Student: Which surface of the target does this binder cover?

Tutor: The target is a gamma-glutamylcyclotransferase family protein from Seleniivibrio, and the binder covers an aromatic-rich patch formed by strands, loops and the end of a helix. All structures and outcomes here are computed, not measured.

Student: The target's sequence is: MKKIFVYGSLMSGLDTDGNMNGAKLVHADCRTLHKYAMYIYEDYPFIFEGRSNYQIKGELYEVPADVLKHLDAYEGDFYFRKLAEIECGEETVSAFVYFGRGHFFGMKEVKGGDYRAFRGKDGN

The starting design, an 81-residue minibinder, is: MSRSDQILEKMAEKFLKNPEALERFIREGIKEVLVDELGYTKEEVDKMPFEELVELMKKSEAYGTFMFLLSGLKKAMEKLQ

In silico complex, binder last:
């Protein structure tokens, strides 16, 4: 089992395609320890290193290795996976996170780094 | 279909409808990399012709990734035509 932090459409209630089937939700209310920036192209969020704006809100899961392999293929070329520090309650753990690859200027910033709140405000 | 492929398809649809938006996307993307990675100011890059932007971009570690993404976008646009 590997730990993964998700901040976008893979979160609980948002994963309509079942890409997180076989994953175990560990904590539903987590955030990254370090600050990043969240941007969105259409409905697709990205977080980027290099801009330290806010902690990113999301959820912590444990996934089998085969689910992680499928998620790598599902996210595709615009994302890459690396370890980051995640705050869950009083504990900080290492978990995999999908970061945006490259620089996608002209995207709208999701200030505060809370995709679920952003999506709710847009009438989703 | 991967999430990245879905994004490429939406970008391709947008840029086929508005080819000038594609030129702006490319130009502004390079400017952002030059400012963020190579220490240029916004004012400096806004004055540069496109050819100069491209030559400077080749010095960035982001160049290979950016060109890869543009290649994927080009293929997606061709597929929709």
């Amino acid at each position: 089992m590997k730990k993964i932090f998700v901040y976008g459409s893979l979160m609980s209630g948002l994963d309509t395609d079942g890409n997180m089937n076989g994953a175990k939700l560990v904590h539903a209310d987590c955030r990254t320890l370090h600050k990043y920036a969240m941007y969105i192209y259409e409905d697709y969020p990205f977080i980027f290193e290099g801009r330290s704006n806010y902690q990113i809100k999301g959820e912590l899961y444990e996934v089998p290795a085969d689910v992680l392999k499928h998620l790598d293929a599902y996210e595709g070329d615009f994302y890459f996976r690396k370890l980051a520090e995640i705050e869950c309650g009083e504990e900080t753990v290492s978990a995999f996170v999908y970061f945006g690859r490259g620089h996608f200027f002209g995207m709208k910033e999701v200030k505060g780094g809370d995709y679920r709140a952003f999506r709710g405000k847009d009438g989703n | 279909m991967s999430r990245s492929d879905q994004i490429l398809e939406k970008m391709a649809e947008k840029f086929l409808k508005n080819p000038e938006a594609l030129e702006r996307f490319i130009r502004e993307g390079i400017k952002e990399v030059l400012v963020d990675e190579l220490g240029y100011t916004k004012e400096e890059v806004d004055k540069m012709p496109f050819e100069e932007l491209v030559e400077l971009m080749k010095k960035s570690e982001a160049y290979g990734t950016f060109m890869f993404l543009l290649s994927g976008l080009k293929k997606a646009m061709e597929k929709l035509q």

How do they meet?

Tutor: The binder's first helix lies against target Y41, Y44 and the stretch from Y74 to Y79. Its second helix meets target R51, H103 and F105, and its fifth reaches D77, F78 and R101.

Student: In the first step, do the binder substitutions S4P/E37D leave binding unchanged?

Tutor: No, predicted binding goes down, and no reliable complex emerges. Binder S4 hydrogen-bonds to the backbone of target E75, D77 and F78, while E37 only grazes target H103. Proline lacks both serine's hydroxyl and its backbone NH, a plausible cause, though the substitutions are not separated.

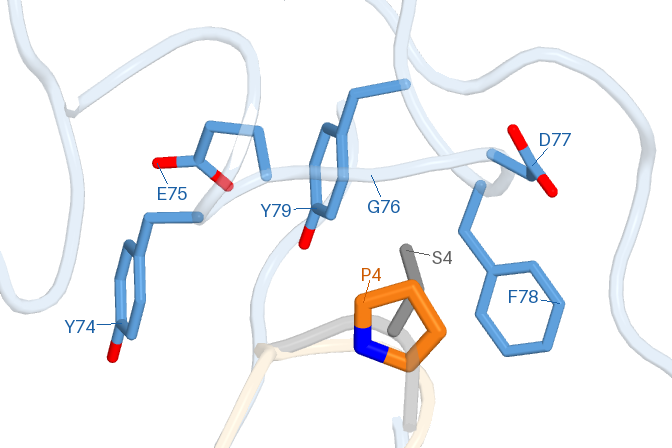
S4P near target E75, D77 and F78, with the old side chain gray, the new one orange and target residues blue. In every panel, a dashed line is a polar contact in that particular model; the discussion ignores those that don't recur across predictions.

Student: Compare K14L/R24M with the starting design: which binds more tightly?

Tutor: The starting design, by prediction. Binder K14 brushes target Y41, and binder R24 has no lasting partner. The variant cannot be placed reliably, which those sparse contacts do not explain.

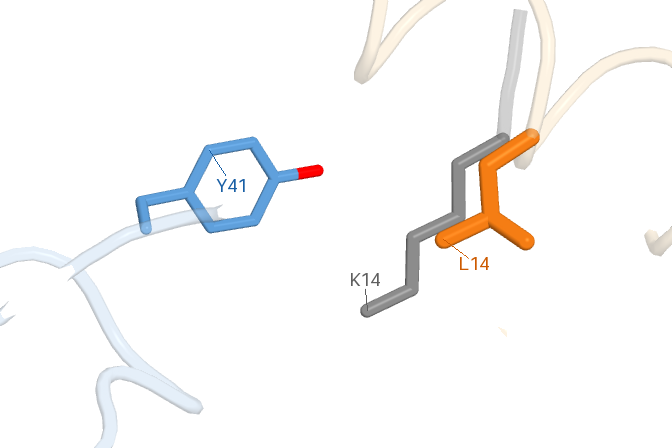
K14L beside target Y41.

Student: How would P49S/S60A change engagement with the target?

Tutor: It leaves predicted engagement about the same. Both positions sit in binder loops and make no persistent target contact before or after. The starting design stays.

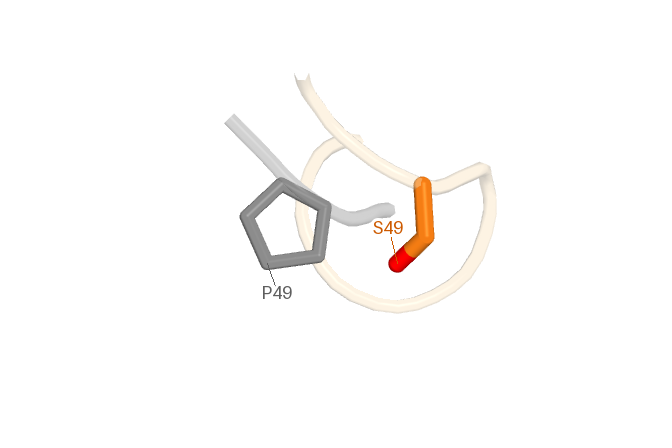
P49S, with no target residue close enough to draw.

Student: Does I7W/E32S leave binding unchanged?

Tutor: No, predicted binding rises greatly. In the first helix, W7 keeps isoleucine's contacts with target Y41, Y44, F46 and F78 and also reaches M107, so its broad ring may fill this aromatic site better. In the second, S32 hydrogen-bonds to the backbone of target G106, where E32 bonded to that of F105. Binder K14 also gains a salt bridge to target E42. Neither substitution can take sole credit, and both carry forward.

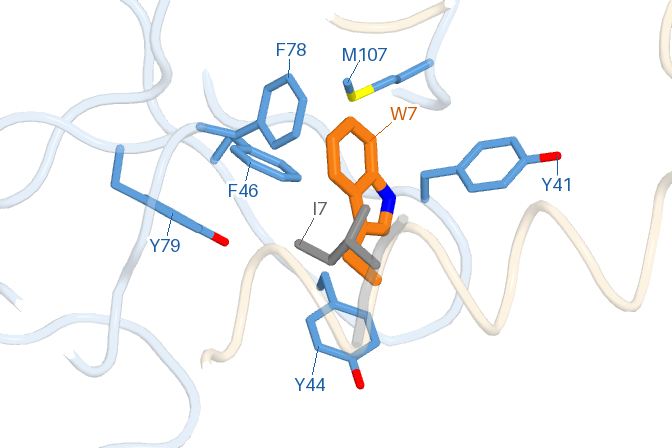
I7W among target Y41, Y44, F46, F78 and M107.

Student: Which binds more tightly, S32Q/M57Y or the best design so far?

Tutor: The best design so far, by a wide predicted margin, and the variant's placement is uncertain. Glutamine may be too long to reproduce serine's bond to target G106, or tyrosine may crowd the fourth helix, where M57 just skims target F105.

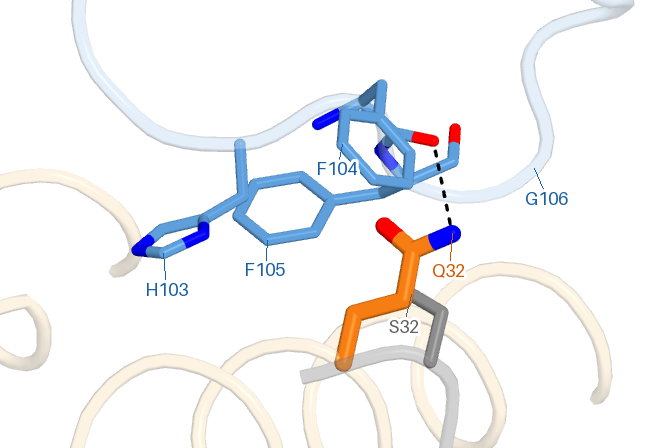
S32Q beside target H103, F104, F105 and G106.

Student: How would Q6R/G29S change engagement?

Tutor: It weakens predicted engagement. Binder R6 still rests against target Y44 and adds a salt bridge to D17. In the second helix, S29 hydrogen-bonds to the backbone of target F105, which glycine hardly reached. Binder F25 loses target Y41, but the contacts do not clearly explain the decline. Added polar bonds may not repay the cost of shedding water.

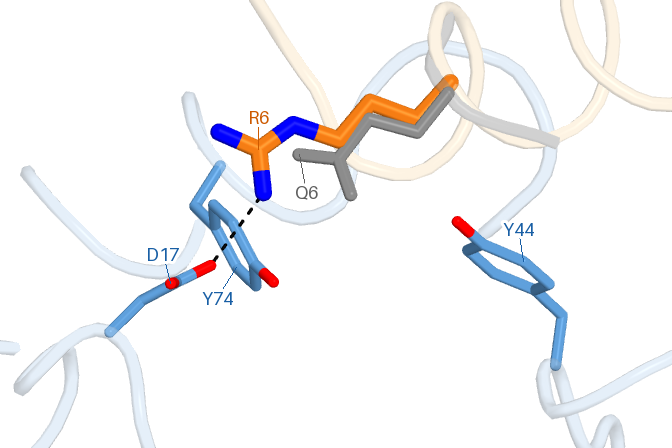
Q6R with target D17, Y44 and Y74.

Student: Does S4L leave binding unchanged?

Tutor: No, predicted binding falls sharply, with no dependable bound arrangement. Serine's small hydroxyl suits the target backbone around D77 and F78. Leucine cannot make side-chain hydrogen bonds and is probably too bulky there.

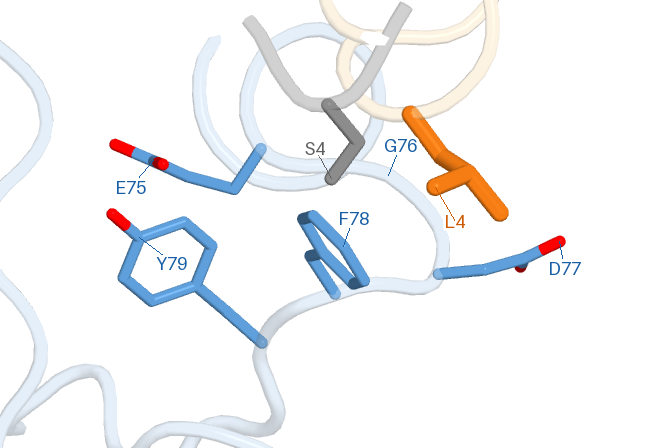
S4L against target E75 through Y79.

Student: Compare F15Y with the best design so far: which binds more tightly?

Tutor: The best design so far is predicted to bind far more tightly. In the first helix, F15 only grazes target Y41, whereas Y15 presses against it and forms a hydrogen bond. However, binder K14, F25 and S32 lose their respective links to target E42, Y41 and G106. Accommodating one hydroxyl seems to disturb the wider interface.

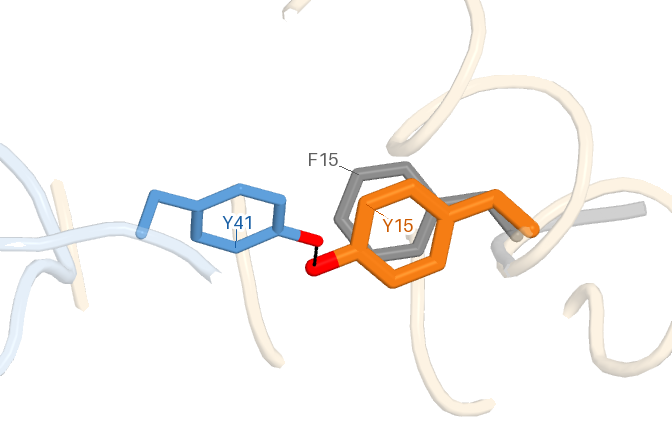
F15Y beside target Y41.

Student: What would S4A/K10L do to engagement?

Tutor: It greatly weakens predicted engagement and leaves the binder's position unresolved. Alanine removes the S4 hydroxyl, while leucine removes the charge that pairs binder K10 with target D43. Either loss could matter, though every replacement of S4 so far accompanies a decline.

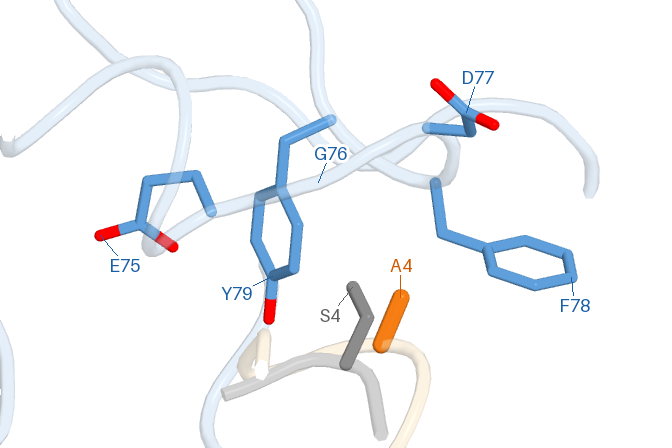
S4A near target E75, G76, D77 and F78.

Student: Is binding unchanged by F68L/L69G?

Tutor: No, predicted binding drops steeply, without a trustworthy complex. In the fifth helix, F68 lies against target D77 and F78, and L69 against target F78 and F105. Shrinking both probably removes useful hydrophobic cover, and glycine may also loosen the helix.

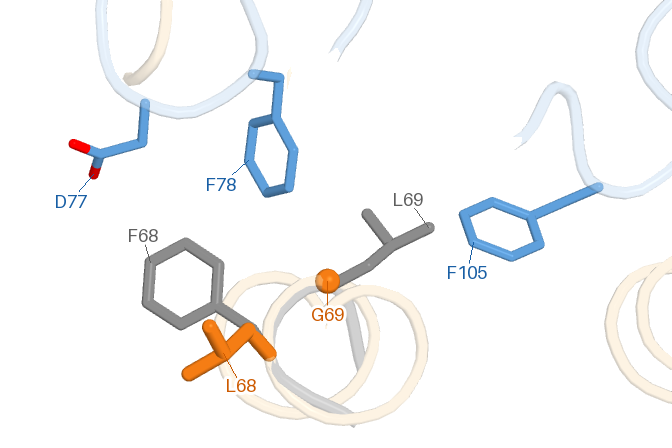
F68L/L69G laid onto the earlier design's pose, with target D77, F78 and F105.

Student: Between M11T/A62W and the best design so far, which binds more tightly?

Tutor: The best design so far, as modelled. Binder position 11 touches target Y41 either way. In the fifth helix, W62 keeps alanine's contact with target F105 and adds G102 and H103, but binder T65 and E37 lose those same partners. Tryptophan may merely displace its neighbours, or threonine may suit the first helix poorly.

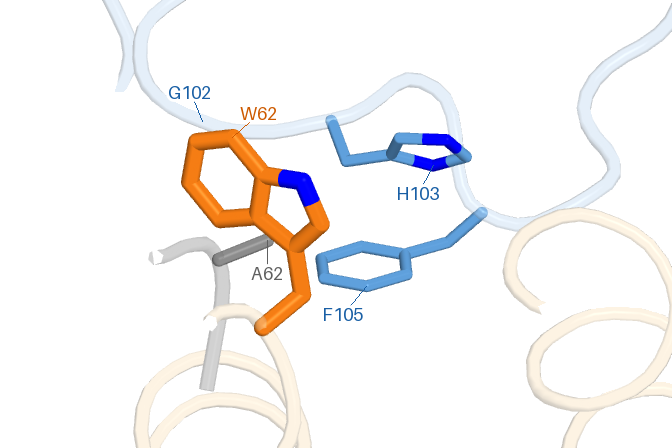
A62W with target G102, H103 and F105.

Student: How would Q6Y/K10N change engagement?

Tutor: Predicted engagement becomes much weaker, and the new contacts are uncertain. Binder Q6 and K10 both lean on target Y44, and K10 also meets the acidic E42 and D43. Asparagine lacks lysine's reach and charge, while tyrosine might crowd the site.

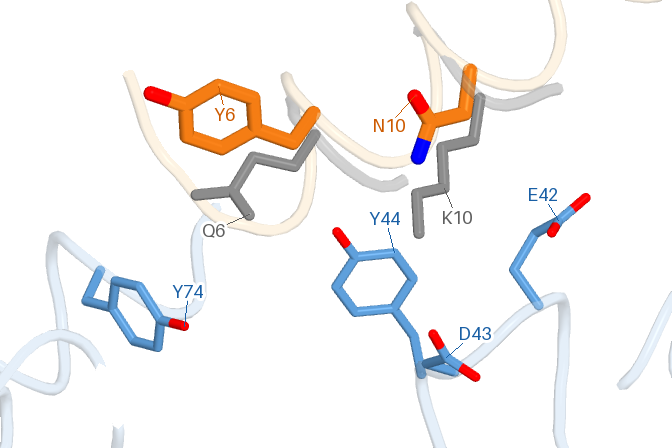
Q6Y/K10N near target E42, D43, Y44 and Y74.

Student: Does G29A leave binding unchanged?

Tutor: No, predicted binding goes up, and G29A carries forward. Glycine scarcely reaches target F105 and G106, whereas alanine settles against F105. Binder S32 gains contact with target F104, and E37 a salt bridge to target R51. A helix-favoring methyl group plausibly suits this aromatic neighbour. The polar serine tried earlier came with Q6R, so that comparison is imperfect.

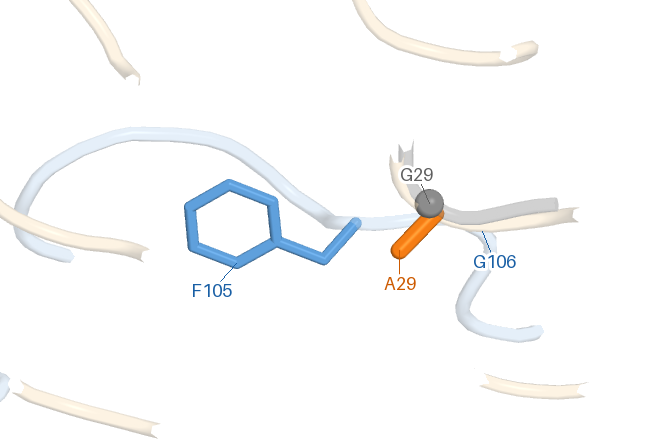
G29A beside target F105 and G106.

Student: Compare K14A/P49S with the best design so far: which binds more tightly?

Tutor: The variant is predicted to, so both substitutions are kept. Binder A14 gives up the salt bridge to target E42 and only brushes Y41, while position 49 still has no stable partner. The contacts do not explain the gain. P49S made little difference alongside S60A, which hints at K14A without isolating it.

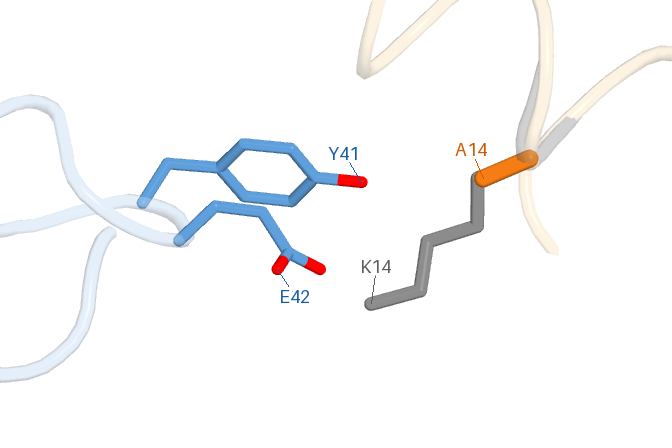
K14A near target Y41 and E42.

Student: How would R3Y/Q6W alter engagement?

Tutor: It weakens predicted engagement severely, leaving no convincing placement. Binder R3 forms a salt bridge with target E75, hydrogen-bonds to S9 and lies among Y44, Y74 and Y79. Tyrosine cannot supply that charge, and tryptophan at binder position 6 may be too large beside target Y44.

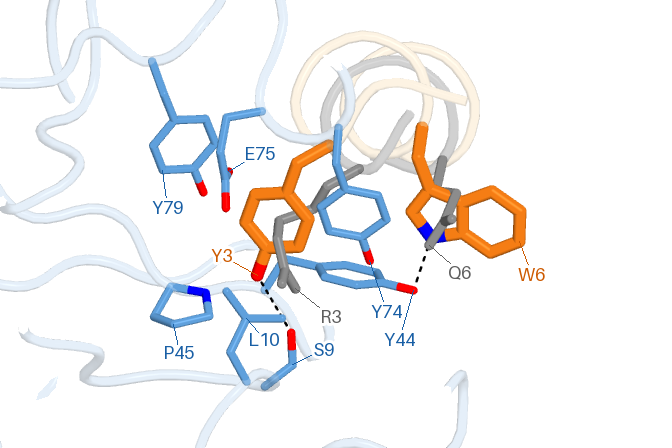
R3Y/Q6W with target S9, Y44, Y74, E75 and Y79.

Student: Does R3K/M11L leave binding unchanged?

Tutor: No, predicted binding goes down. Binder K3 keeps the salt bridge to target E75 and the tyrosine contacts but loses the hydrogen bond to target S9. Binder L11 touches target Y41, as methionine does. Arginine's branched tip may serve both polar partners better, although M11L could contribute.

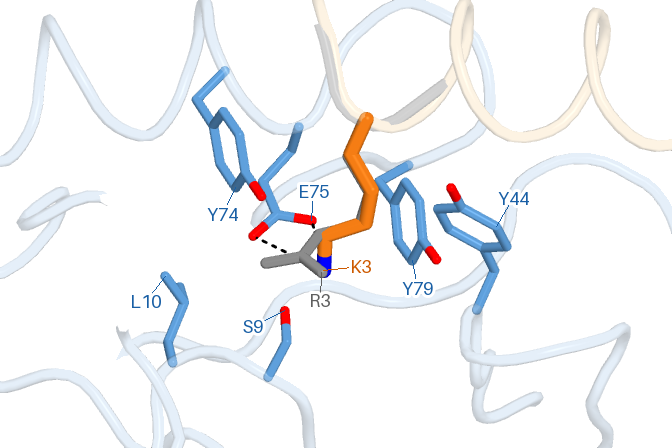
R3K with target S9, Y44, Y74, E75 and Y79.

Student: Which design is best overall?

Tutor: The one carrying I7W/K14A/G29A/E32S/P49S, predicted to bind far better than the start: MSRSDQWLEKMAEAFLKNPEALERFIREAIKSVLVDELGYTKEEVDKMSFEELVELMKKSEAYGTFMFLLSGLKKAMEKLQ

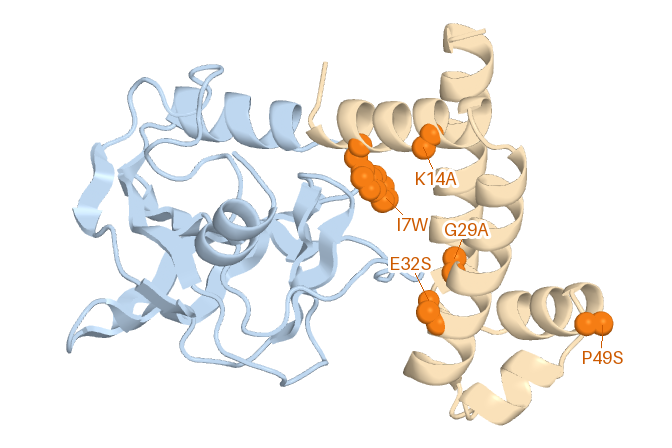
The whole final complex, with the target pale blue, the binder pale orange and side chains that differ from the start as orange spheres.

Student: What does this target want from a binder?

Tutor: In the first helix, the predictions favor arginine at position 3 for target S9 and E75, serine at 4 for the target backbone around D77, and tryptophan at 7 for the aromatic patch. In the second, they favor small residues facing target F105 and G106: alanine at 29 and serine at 32, though S32 and W7 share their evidence. The best design also pairs its D36 and E37 with target R51 and keeps hydrophobic F68 and L69 over target F78.

They disfavor bulk at binder position 4 and tyrosine at 15. Paired substitutions also caution against replacing binder R3, Q6, K10 or M11, enlarging 32 or 62, and shrinking 68 and 69. Overall, the predictions favor close fit, and an extra hydrogen bond or salt bridge is no guarantee of improvement.